# Side-chain changes in a nanobody against a halobacterial monooxygenase

The starting design was a 123-residue nanobody (VHH) directed at an antibiotic biosynthesis monooxygenase from Halobacteria.

Target sequence: MSGNGADDGDDLIVRVWHGWTDPEDADAYEQFLADPDDGLLATMSGEGFLGSDLLRRDAGEEVEFVTQIWFSNYDAVREFAGENYENAHVPEPARELLARWDDEATHYHCRASQRR

Starting nanobody: EVKLVESGGGLVQPGGSLRLSCAASGGIYPLIYMGWYRQTPGKQRDLVADILLRGYTNYGDSVKGRFTISRDNTKNTVYLQMNSLKPEDTAVYYCARIKASLNIDFSKSVDYWGQGTQVTVSS

Modelled complex:
């Protein structure tokens, strides 16, 4: 690294979004996103897409899902979500399964990552 | 892989009825987003009706009130009840599995088609 250079374009970007189902719809929603052959999250591809995680928390009267989509930079985020990339765009089949969801997604720079 | 097999097509007089069936096999069930399309020679396949997992439906304008799409998730089968048939309904009808995109363009694409079943409405 140069003596004064910060490389501010290297951080991965994670897009985080929350949705909730009724308990009876949770397994269908999980499969809708995460099925290894047909899941819309699991089968994402494209330049600058690096992967995804789907998190689930059963909380009694509702089930919470968190999607984390990893991008190489904000240009890839904009290709996915458009110029107003904080807005969440929920496809019609997902709206059938979700009881509620966040209007916006939150974006973070990934500063450190370890997996054991 | 998903396989879609249509049945129920045929020749019918104007004003008559037919019921199409589409049996799905070879994949994860129930399928979330399914539809019927139709095609006349020289034209693109047009959406006739689609149905979501919990039974919400959409119809093309020319068939509203005459056609009803339904599904039986225990049999992995989608149906199209066609009433008050007109000669302009003559077409090859295709069952389709529809995949929505998570990308902003929300493009719908068909990722599996059946082989089609002919419906002919003539006197």
């Amino acid at each position: 690294m140069s003596g004064n250079g910060a490389d501010d374009g290297d951080d991965l970007i994670v897009r985080v979004w929350h949705g909730w189902t009724d308990p009876e719809d949770a397994d269908a929603y999980e499969q809708f996103l995460a099925d290894p052959d047909d899941g819309l999250l699991a089968t994402m591809s494209g330049e600058g897409f690096l992967g995804s995680d789907l998190l689930r928390r059963d909380a009694g009267e509702e089930v919470e899902f968190v999607t984390q989509i990893w991008f190489s930079n904000y240009d890839a985020v904009r290709e996915f979500a458009g110029e107003n990339y904080e807005n969440a765009h929920v496809p019609e089949p997902a709206r059938e399964l979700l009881a509620r969801w966040d209007d916006e997604a939150t974006h973070y720079h990934c500063r450190a990552s370890q997996r054991r | 892989e998903v396989k879609l097999v249509e049945s129920g097509g045929g020749l019918v007089q104007p004003g008559g009825s037919l019921r199409l069936s589409c049996a799905a096999s070879g994949g994860i069930y129930p399928l979330i987003y399914m539809g019927w399309y139709r095609q006349t020679p020289g034209k693109q396949r047009d959406l006739v009706a689609d149905i979501l997992l919990r039974g919400y439906t959409n119809y093309g304008d020319s068939v509203k009130g005459r056609f009803t799409i339904s599904r039986d998730n225990t049999k992995n089968t989608v149906y199209l009840q066609m009433n008050s048939l007109k000669p302009e309904d003559t077409a090859v009808y295709y069952c389709a599995r529809i995949k929505a995109s998570l990308n902003i363009d929300f493009s719908k694409s068909v990722d599996y088609w059946g082989q089609g079943t002919q419906v002919t409405v003539s006197s």

All structures and effects described here came from computation, not from experiment. Residues are numbered sequentially along each chain, not by an antibody scheme.

The nanobody sat on the target mainly through two loops. CDR2 gathered around the target's E96, hydrogen bonding to it through the backbone of L53, R54 and G55. CDR3 set L102 against a hydrophobic patch formed by the target's L40, L41, M44, F80 and P91, and paired R97 with the target's D38. From CDR1, I32 touched the target's F32, and Y33 its P93. Each design below was made from, and compared with, the best one so far, called the incumbent.

Design 1. K99R and I104R were made together in CDR3. K99 had rested on the target's L40 and hydrogen bonded to T43, while I104 had shared a backbone hydrogen bond with the target's F80 and touched F80, A81, G82 and H89. The predicted effect on affinity was beneficial, and both changes were carried forward. R104 kept the isoleucine's contacts, while R99 kept the bond to T43 and traded the L40 contact for a hydrogen bond to the backbone of the target's D38. Arginine's extra hydrogen-bond donors may have helped there, though this design alone could not divide the credit.

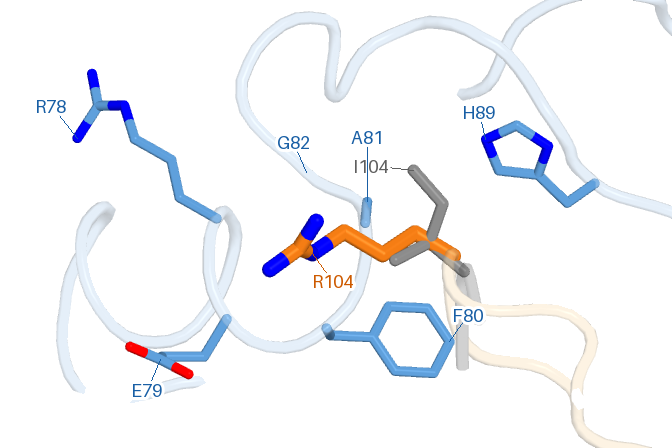
I104R beside target residues F80, A81, G82 and H89, with the old side chain in gray, the new one in orange and the target's residues in blue. These views use one predicted model apiece and draw its polar contacts as dashes; the text goes by what most predictions agree on, which may be fewer bonds.

Design 2. L102Y replaced the CDR3 leucine that lay against the target's L33, L40, L41, F80 and P91 in the incumbent. The variant was predicted to be a far weaker binder and was dropped. It could not be placed reliably on the target, so there were no contacts to interpret. Tyrosine may have been too bulky or too polar for this patch.

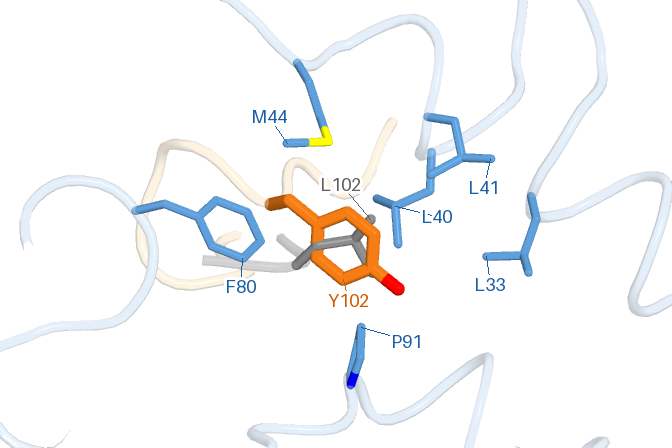
L102Y among target residues L33, L40, L41, M44, F80 and P91.

Design 3. P30K changed a CDR1 proline that had made no lasting contact with the target. The variant's computed affinity was higher, and it became the incumbent. K30 formed salt bridges with the target's D35 and D38, and the binder's S101 gained a backbone hydrogen bond to the target's H89. The gain probably came from bringing a flexible, positive side chain within reach of an acidic loop.

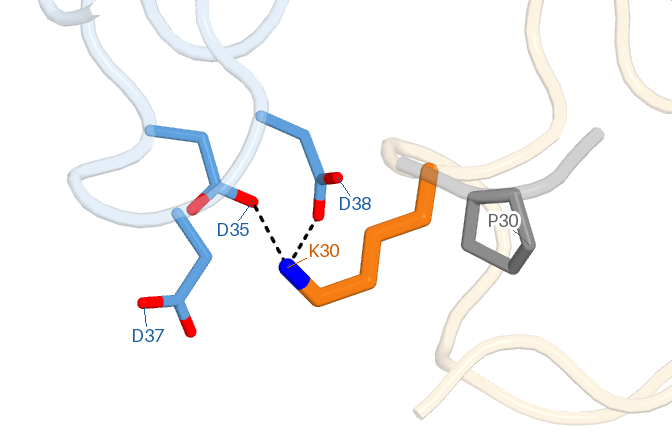
P30K near target residues D35, D37 and D38.

Design 4. L102Y was tried with K30 now in place, where the leucine had contacted the target's L40, L41, M44, F80 and P91. In silico, affinity declined sharply, and the incumbent stood. Y102 reached all of these but L41. The binder's R99 also lost its bond to the target's T43, and N103 its contact with F80, suggesting that the ring disturbed the surrounding loop.

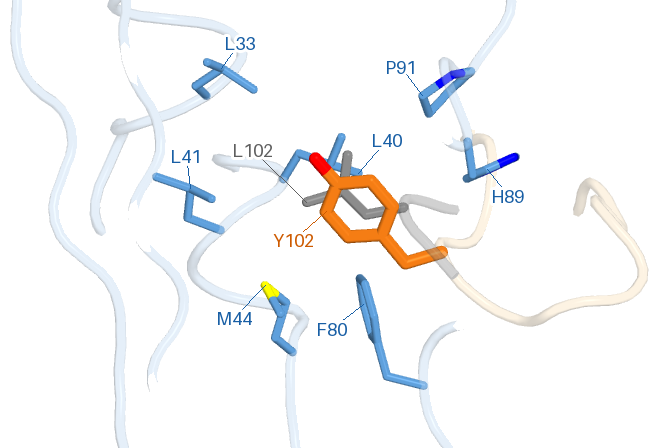
L102Y with target residues L40, L41, M44, F80, H89 and P91.

Design 5. A100I enlarged a CDR3 alanine that had sat on the target's P91 and P93. With this change, affinity was expected to be about the same, so alanine stayed. I100 added a contact with the target's L40, and the binder's R54, L102 and R104 gained hydrogen bonds. However, R99 and S101 each lost one, and L102 left the target's P91. The gains and losses may simply have cancelled.

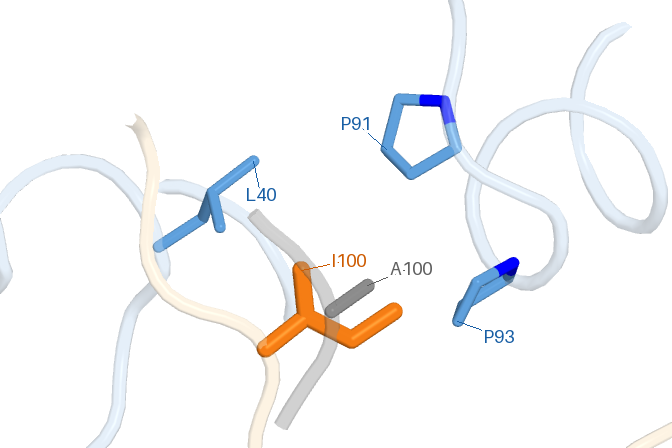
A100I beside target residues L40, P91 and P93.

Design 6. Y29F in CDR1 was combined with F106P in CDR3. Y29 had lain along the target's helix at D27, A28 and Q31, and F106 had touched the target's H89. The pair was predicted to leave the nanobody less able to bind and was not kept. F29 shifted to the target's Q31, F32 and D35, while P106 still met H89. Either the shifted ring or proline's constraint on the backbone could have been responsible.

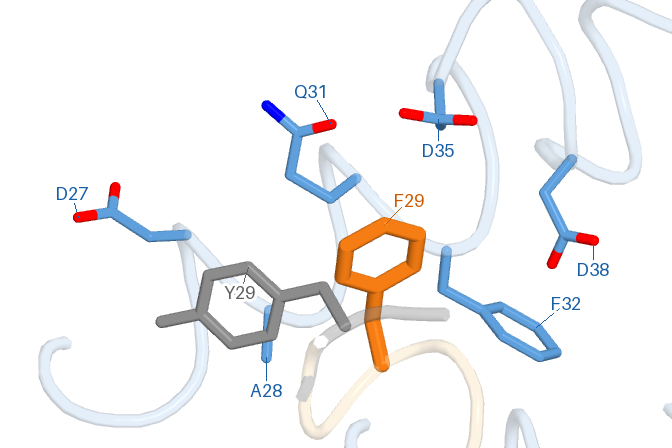
Y29F with target residues D27, A28, Q31, F32 and D35.

Design 7. R99K restored the starting lysine in place of an arginine that had hydrogen bonded to the target's T43 and to the backbone of D38. The modelled effect on affinity was detrimental, so arginine remained. K99 leaned on the target's L40 and made neither bond. This isolated one change from the first design, and suggested that arginine's branched tip bridged two acceptors more readily than lysine's single amine.

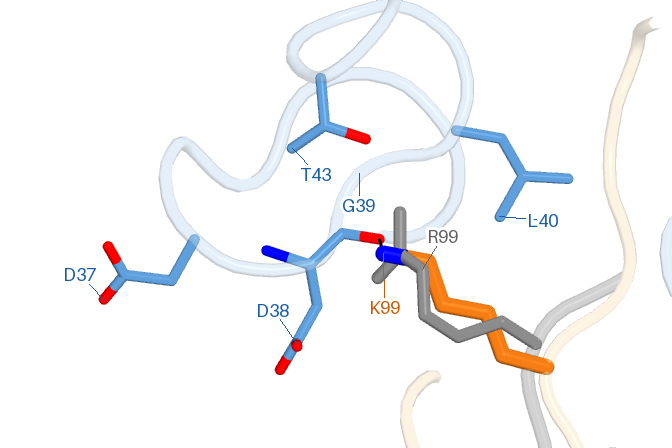
R99K beside target residues D38, G39, L40 and T43.

Design 8. L102Y and R104Y put two tyrosines into CDR3. L102 had occupied the hydrophobic patch, and R104 had bonded backbone to backbone with the target's F80 while touching A81 and G82. This variant was computed to be a much weaker binder than the incumbent and was discarded. Both tyrosines kept the old contacts and Y104 added the target's H89, but the binder's R99 again lost its bond to T43. The contacts hardly explained so large a drop, although it resembled that of L102Y alone.

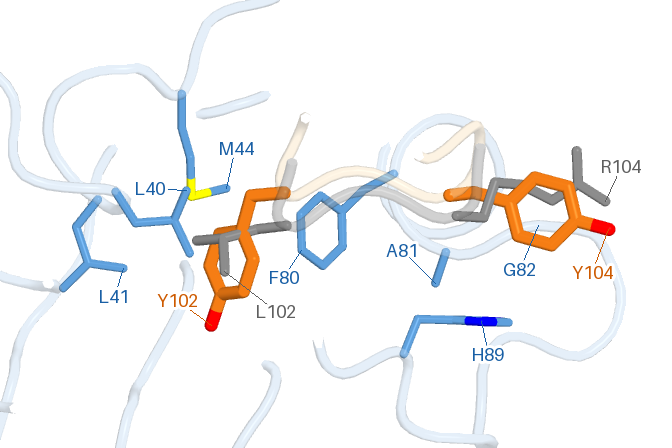
L102Y and R104Y with target residues L40, L41, M44, F80, A81, G82 and H89.

Design 9. S101M replaced a CDR3 serine whose backbone had hydrogen bonded to the target's H89. Predicted affinity was lower than the incumbent's, and serine was retained. M101 made the same bond and nothing more, so the contacts did not explain the decline.

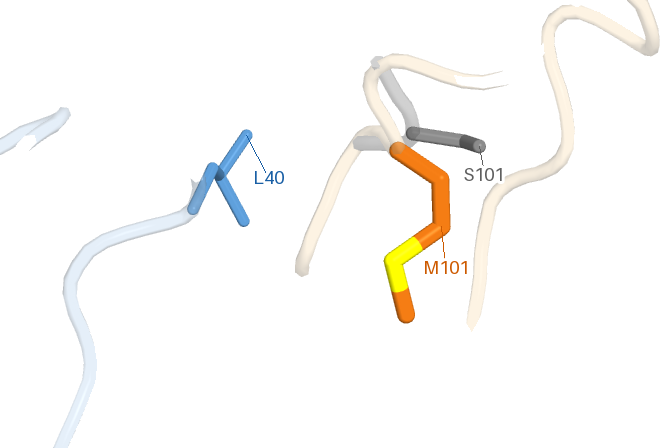
S101M near target residue L40.

Design 10. L52V in CDR2 came with R97I in CDR3. L52 had pressed against the target's E92, P93 and E96, and R97 had formed a salt bridge with the target's D38. In silico, affinity fell steeply, and neither change was kept. V52 no longer reached P93, I97 had no stable partner, and the binder's L53 lost its backbone bond to E96. Both the shorter side chain and the missing charge were plausible causes.

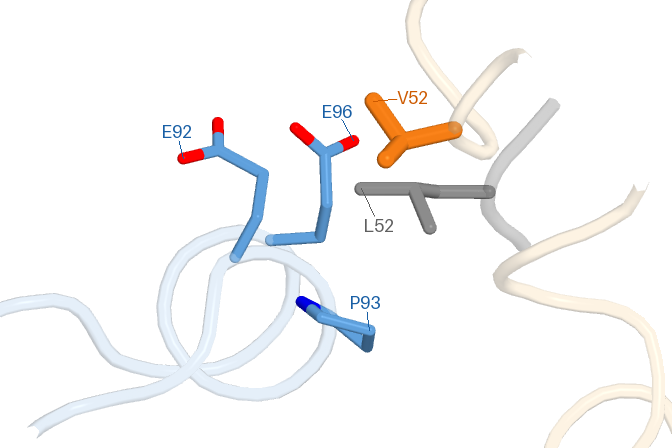
L52V against target residues E92, P93 and E96.

Design 11. L52W put tryptophan where the leucine had met the target's E92, P93 and E96. With it in the sequence, affinity was expected to be far lower, so leucine stayed. No dependable model of the complex emerged. The large indole may not have fitted between CDR2 and the target's helix.

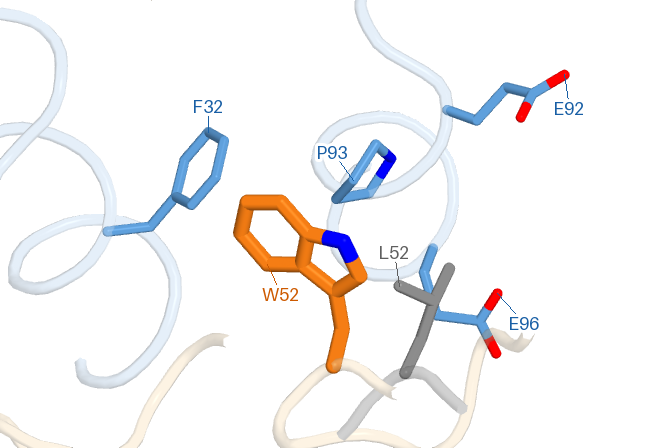
L52W with target residues F32, E92, P93 and E96.

Design 12. Y29T was paired with F106Y. Y29 had covered the target's D27, A28 and Q31, and F106 had rested on its H89. The changes were predicted to make the nanobody less able to bind, and the incumbent was unchanged. T29 kept A28 and Q31 but lost D27, while Y106 stayed on H89. Reduced coverage of the helix was a possible cause, but the new hydroxyl at 106 could not be ruled out.

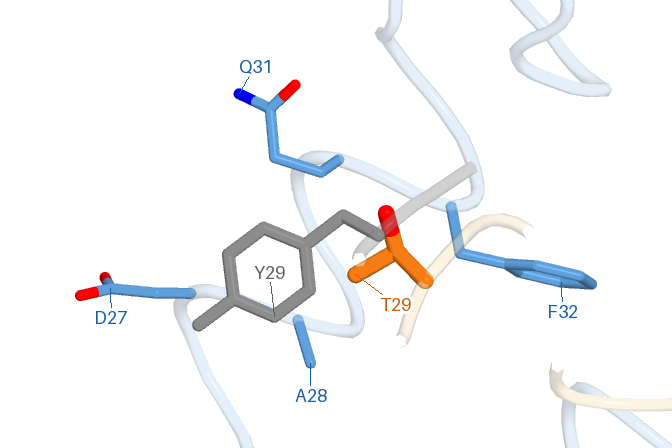
Y29T beside target residues D27, A28, Q31 and F32.

Design 13. Y56P changed a CDR2 tyrosine that had made a backbone hydrogen bond to the target's E96. No real effect on affinity was expected, and the change was not adopted. Proline, which has no backbone NH to donate, only grazed E96. The aromatic ring seemed dispensable, though the contacts did not show why the lost bond was tolerated.

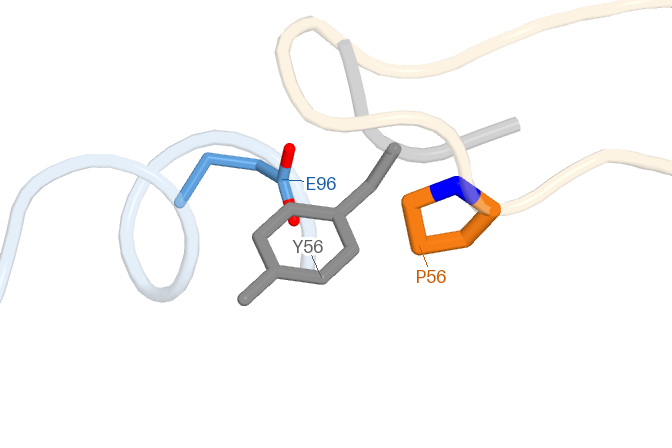
Y56P next to target residue E96.

Design 14. L53Y in CDR2 was combined with R104H in CDR3. Both old residues had hydrogen bonded through their backbones, L53 to the target's E96 and R104 to its F80, and R104 had also touched A81 and G82. The variant was modelled as binding about as well as the incumbent, which was kept. Both bonds survived, H104 added packing against F80, and the binder's N103 gained a bond to the backbone of the target's E79. These positions may have tolerated the changes because their main chains did much of the work.

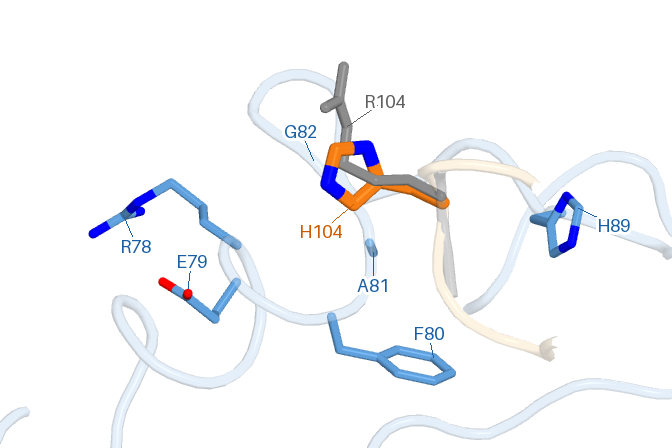
R104H with target residues E79, F80, A81, G82 and H89.

Design 15. R54S shortened a CDR2 arginine that had formed a salt bridge with the target's D25, hydrogen bonded to E96 and lain across E96 and L97. Computed affinity was lower than the incumbent's, so arginine stayed. S54 still bonded to E96 but gave up the salt bridge and the packing. Length and positive charge both seemed useful for spanning these two helices of the target.

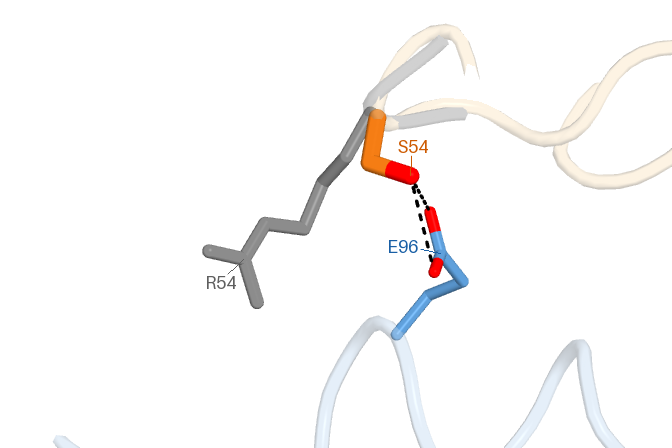
R54S beside target residue E96, with the old binder laid onto the new pose.

Design 16. Y33I replaced a CDR1 tyrosine that had hydrogen bonded to the target's E92 and rested on P93. In silico, affinity declined, and the change was rejected. I33 kept P93 but could not bond to E92, and the binder's S101 lost its bond to the target's H89. New packing by the binder's Y56, L102 and F106 apparently did not make up for those polar contacts.

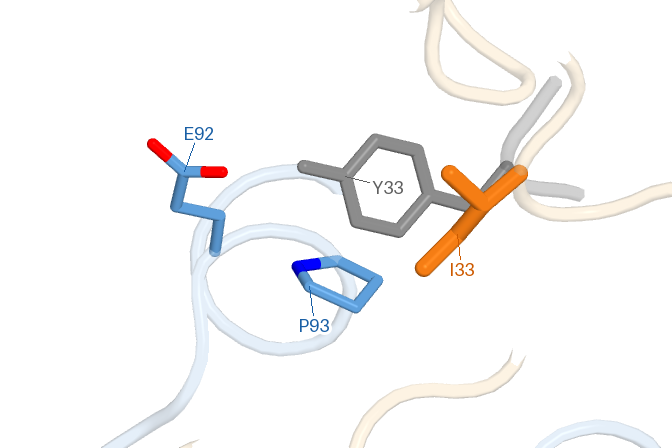
Y33I against target residues E92 and P93.

Design 17. Y56S returned to the CDR2 tyrosine that had held the target's E96 only through its backbone. With serine there, affinity was predicted to be higher, and this design became the incumbent. S56 kept the backbone bond, added a side-chain hydrogen bond to E96 and nestled against it. A hydroxyl close to the main chain probably reached the glutamate in a way that neither tyrosine nor proline could.

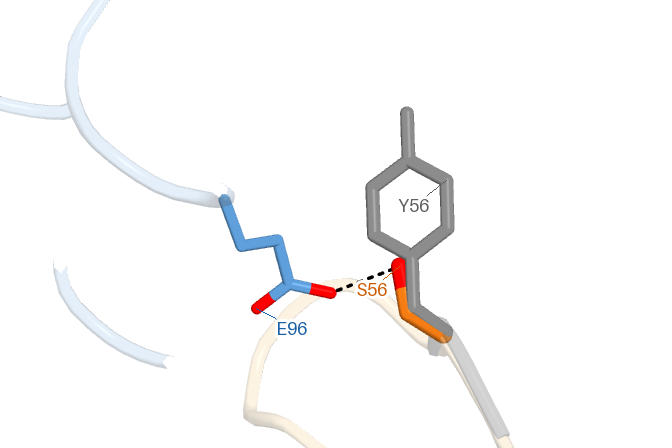
Y56S next to target residue E96.

Design 18. L102Y was made in the incumbent carrying S56, where the leucine still met the target's L40, L41, M44, F80 and P91. It was expected to leave the nanobody less able to bind, so leucine was retained. Y102 lost L41 and P91, while the binder's R99 and N103 again parted from the target's T43 and F80, respectively. The penalty was milder than before, but the ring still seemed to unsettle CDR3.

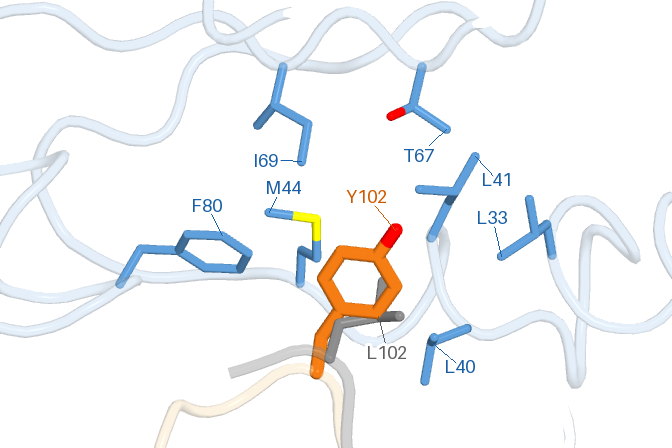
L102Y among target residues L33, L40, L41, M44, T67, I69 and F80.

The best of the series was design 17, which carried P30K, Y56S, K99R and I104R. It was predicted to bind far better than the starting design, and its interface was modelled with confidence.

Final nanobody: EVKLVESGGGLVQPGGSLRLSCAASGGIYKLIYMGWYRQTPGKQRDLVADILLRGSTNYGDSVKGRFTISRDNTKNTVYLQMNSLKPEDTAVYYCARIRASLNRDFSKSVDYWGQGTQVTVSS

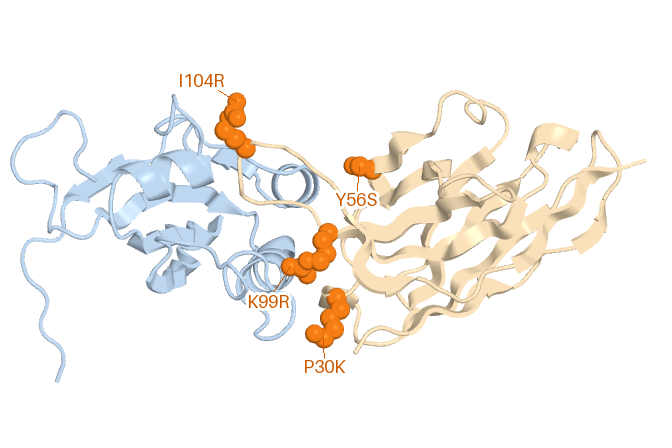
The whole final complex, with the target in pale blue, the binder in pale orange and the side chains that differ from the start as orange spheres.

The predictions favored a binder that met this target's acidic surface with long, positive side chains. K30 paired with the target's D35 and D38, R54 with its D25, and R99 bridged the D38 backbone and T43, where lysine did less well. R97 also paired with D38 but was never changed alone. Around the target's E92 and E96, the predictions favored hydrogen-bond donors: tyrosine at binder position 33, the CDR2 backbone from 53 to 56, and a small hydroxyl side chain at 56.

For packing, they favored leucine at binder position 102, in the patch around the target's L40 and F80, and at 52, against the helix bearing P93. Binder positions 53, 100 and 104 appeared more forgiving. The changes to avoid were tyrosine at 102, tryptophan at 52, methionine at 101, serine at 54 and isoleucine at 33, along with the paired changes tried at 29 and 106 and at 52 and 97. An added contact did not by itself raise predicted affinity, so each one had to be weighed against what the rest of the interface lost.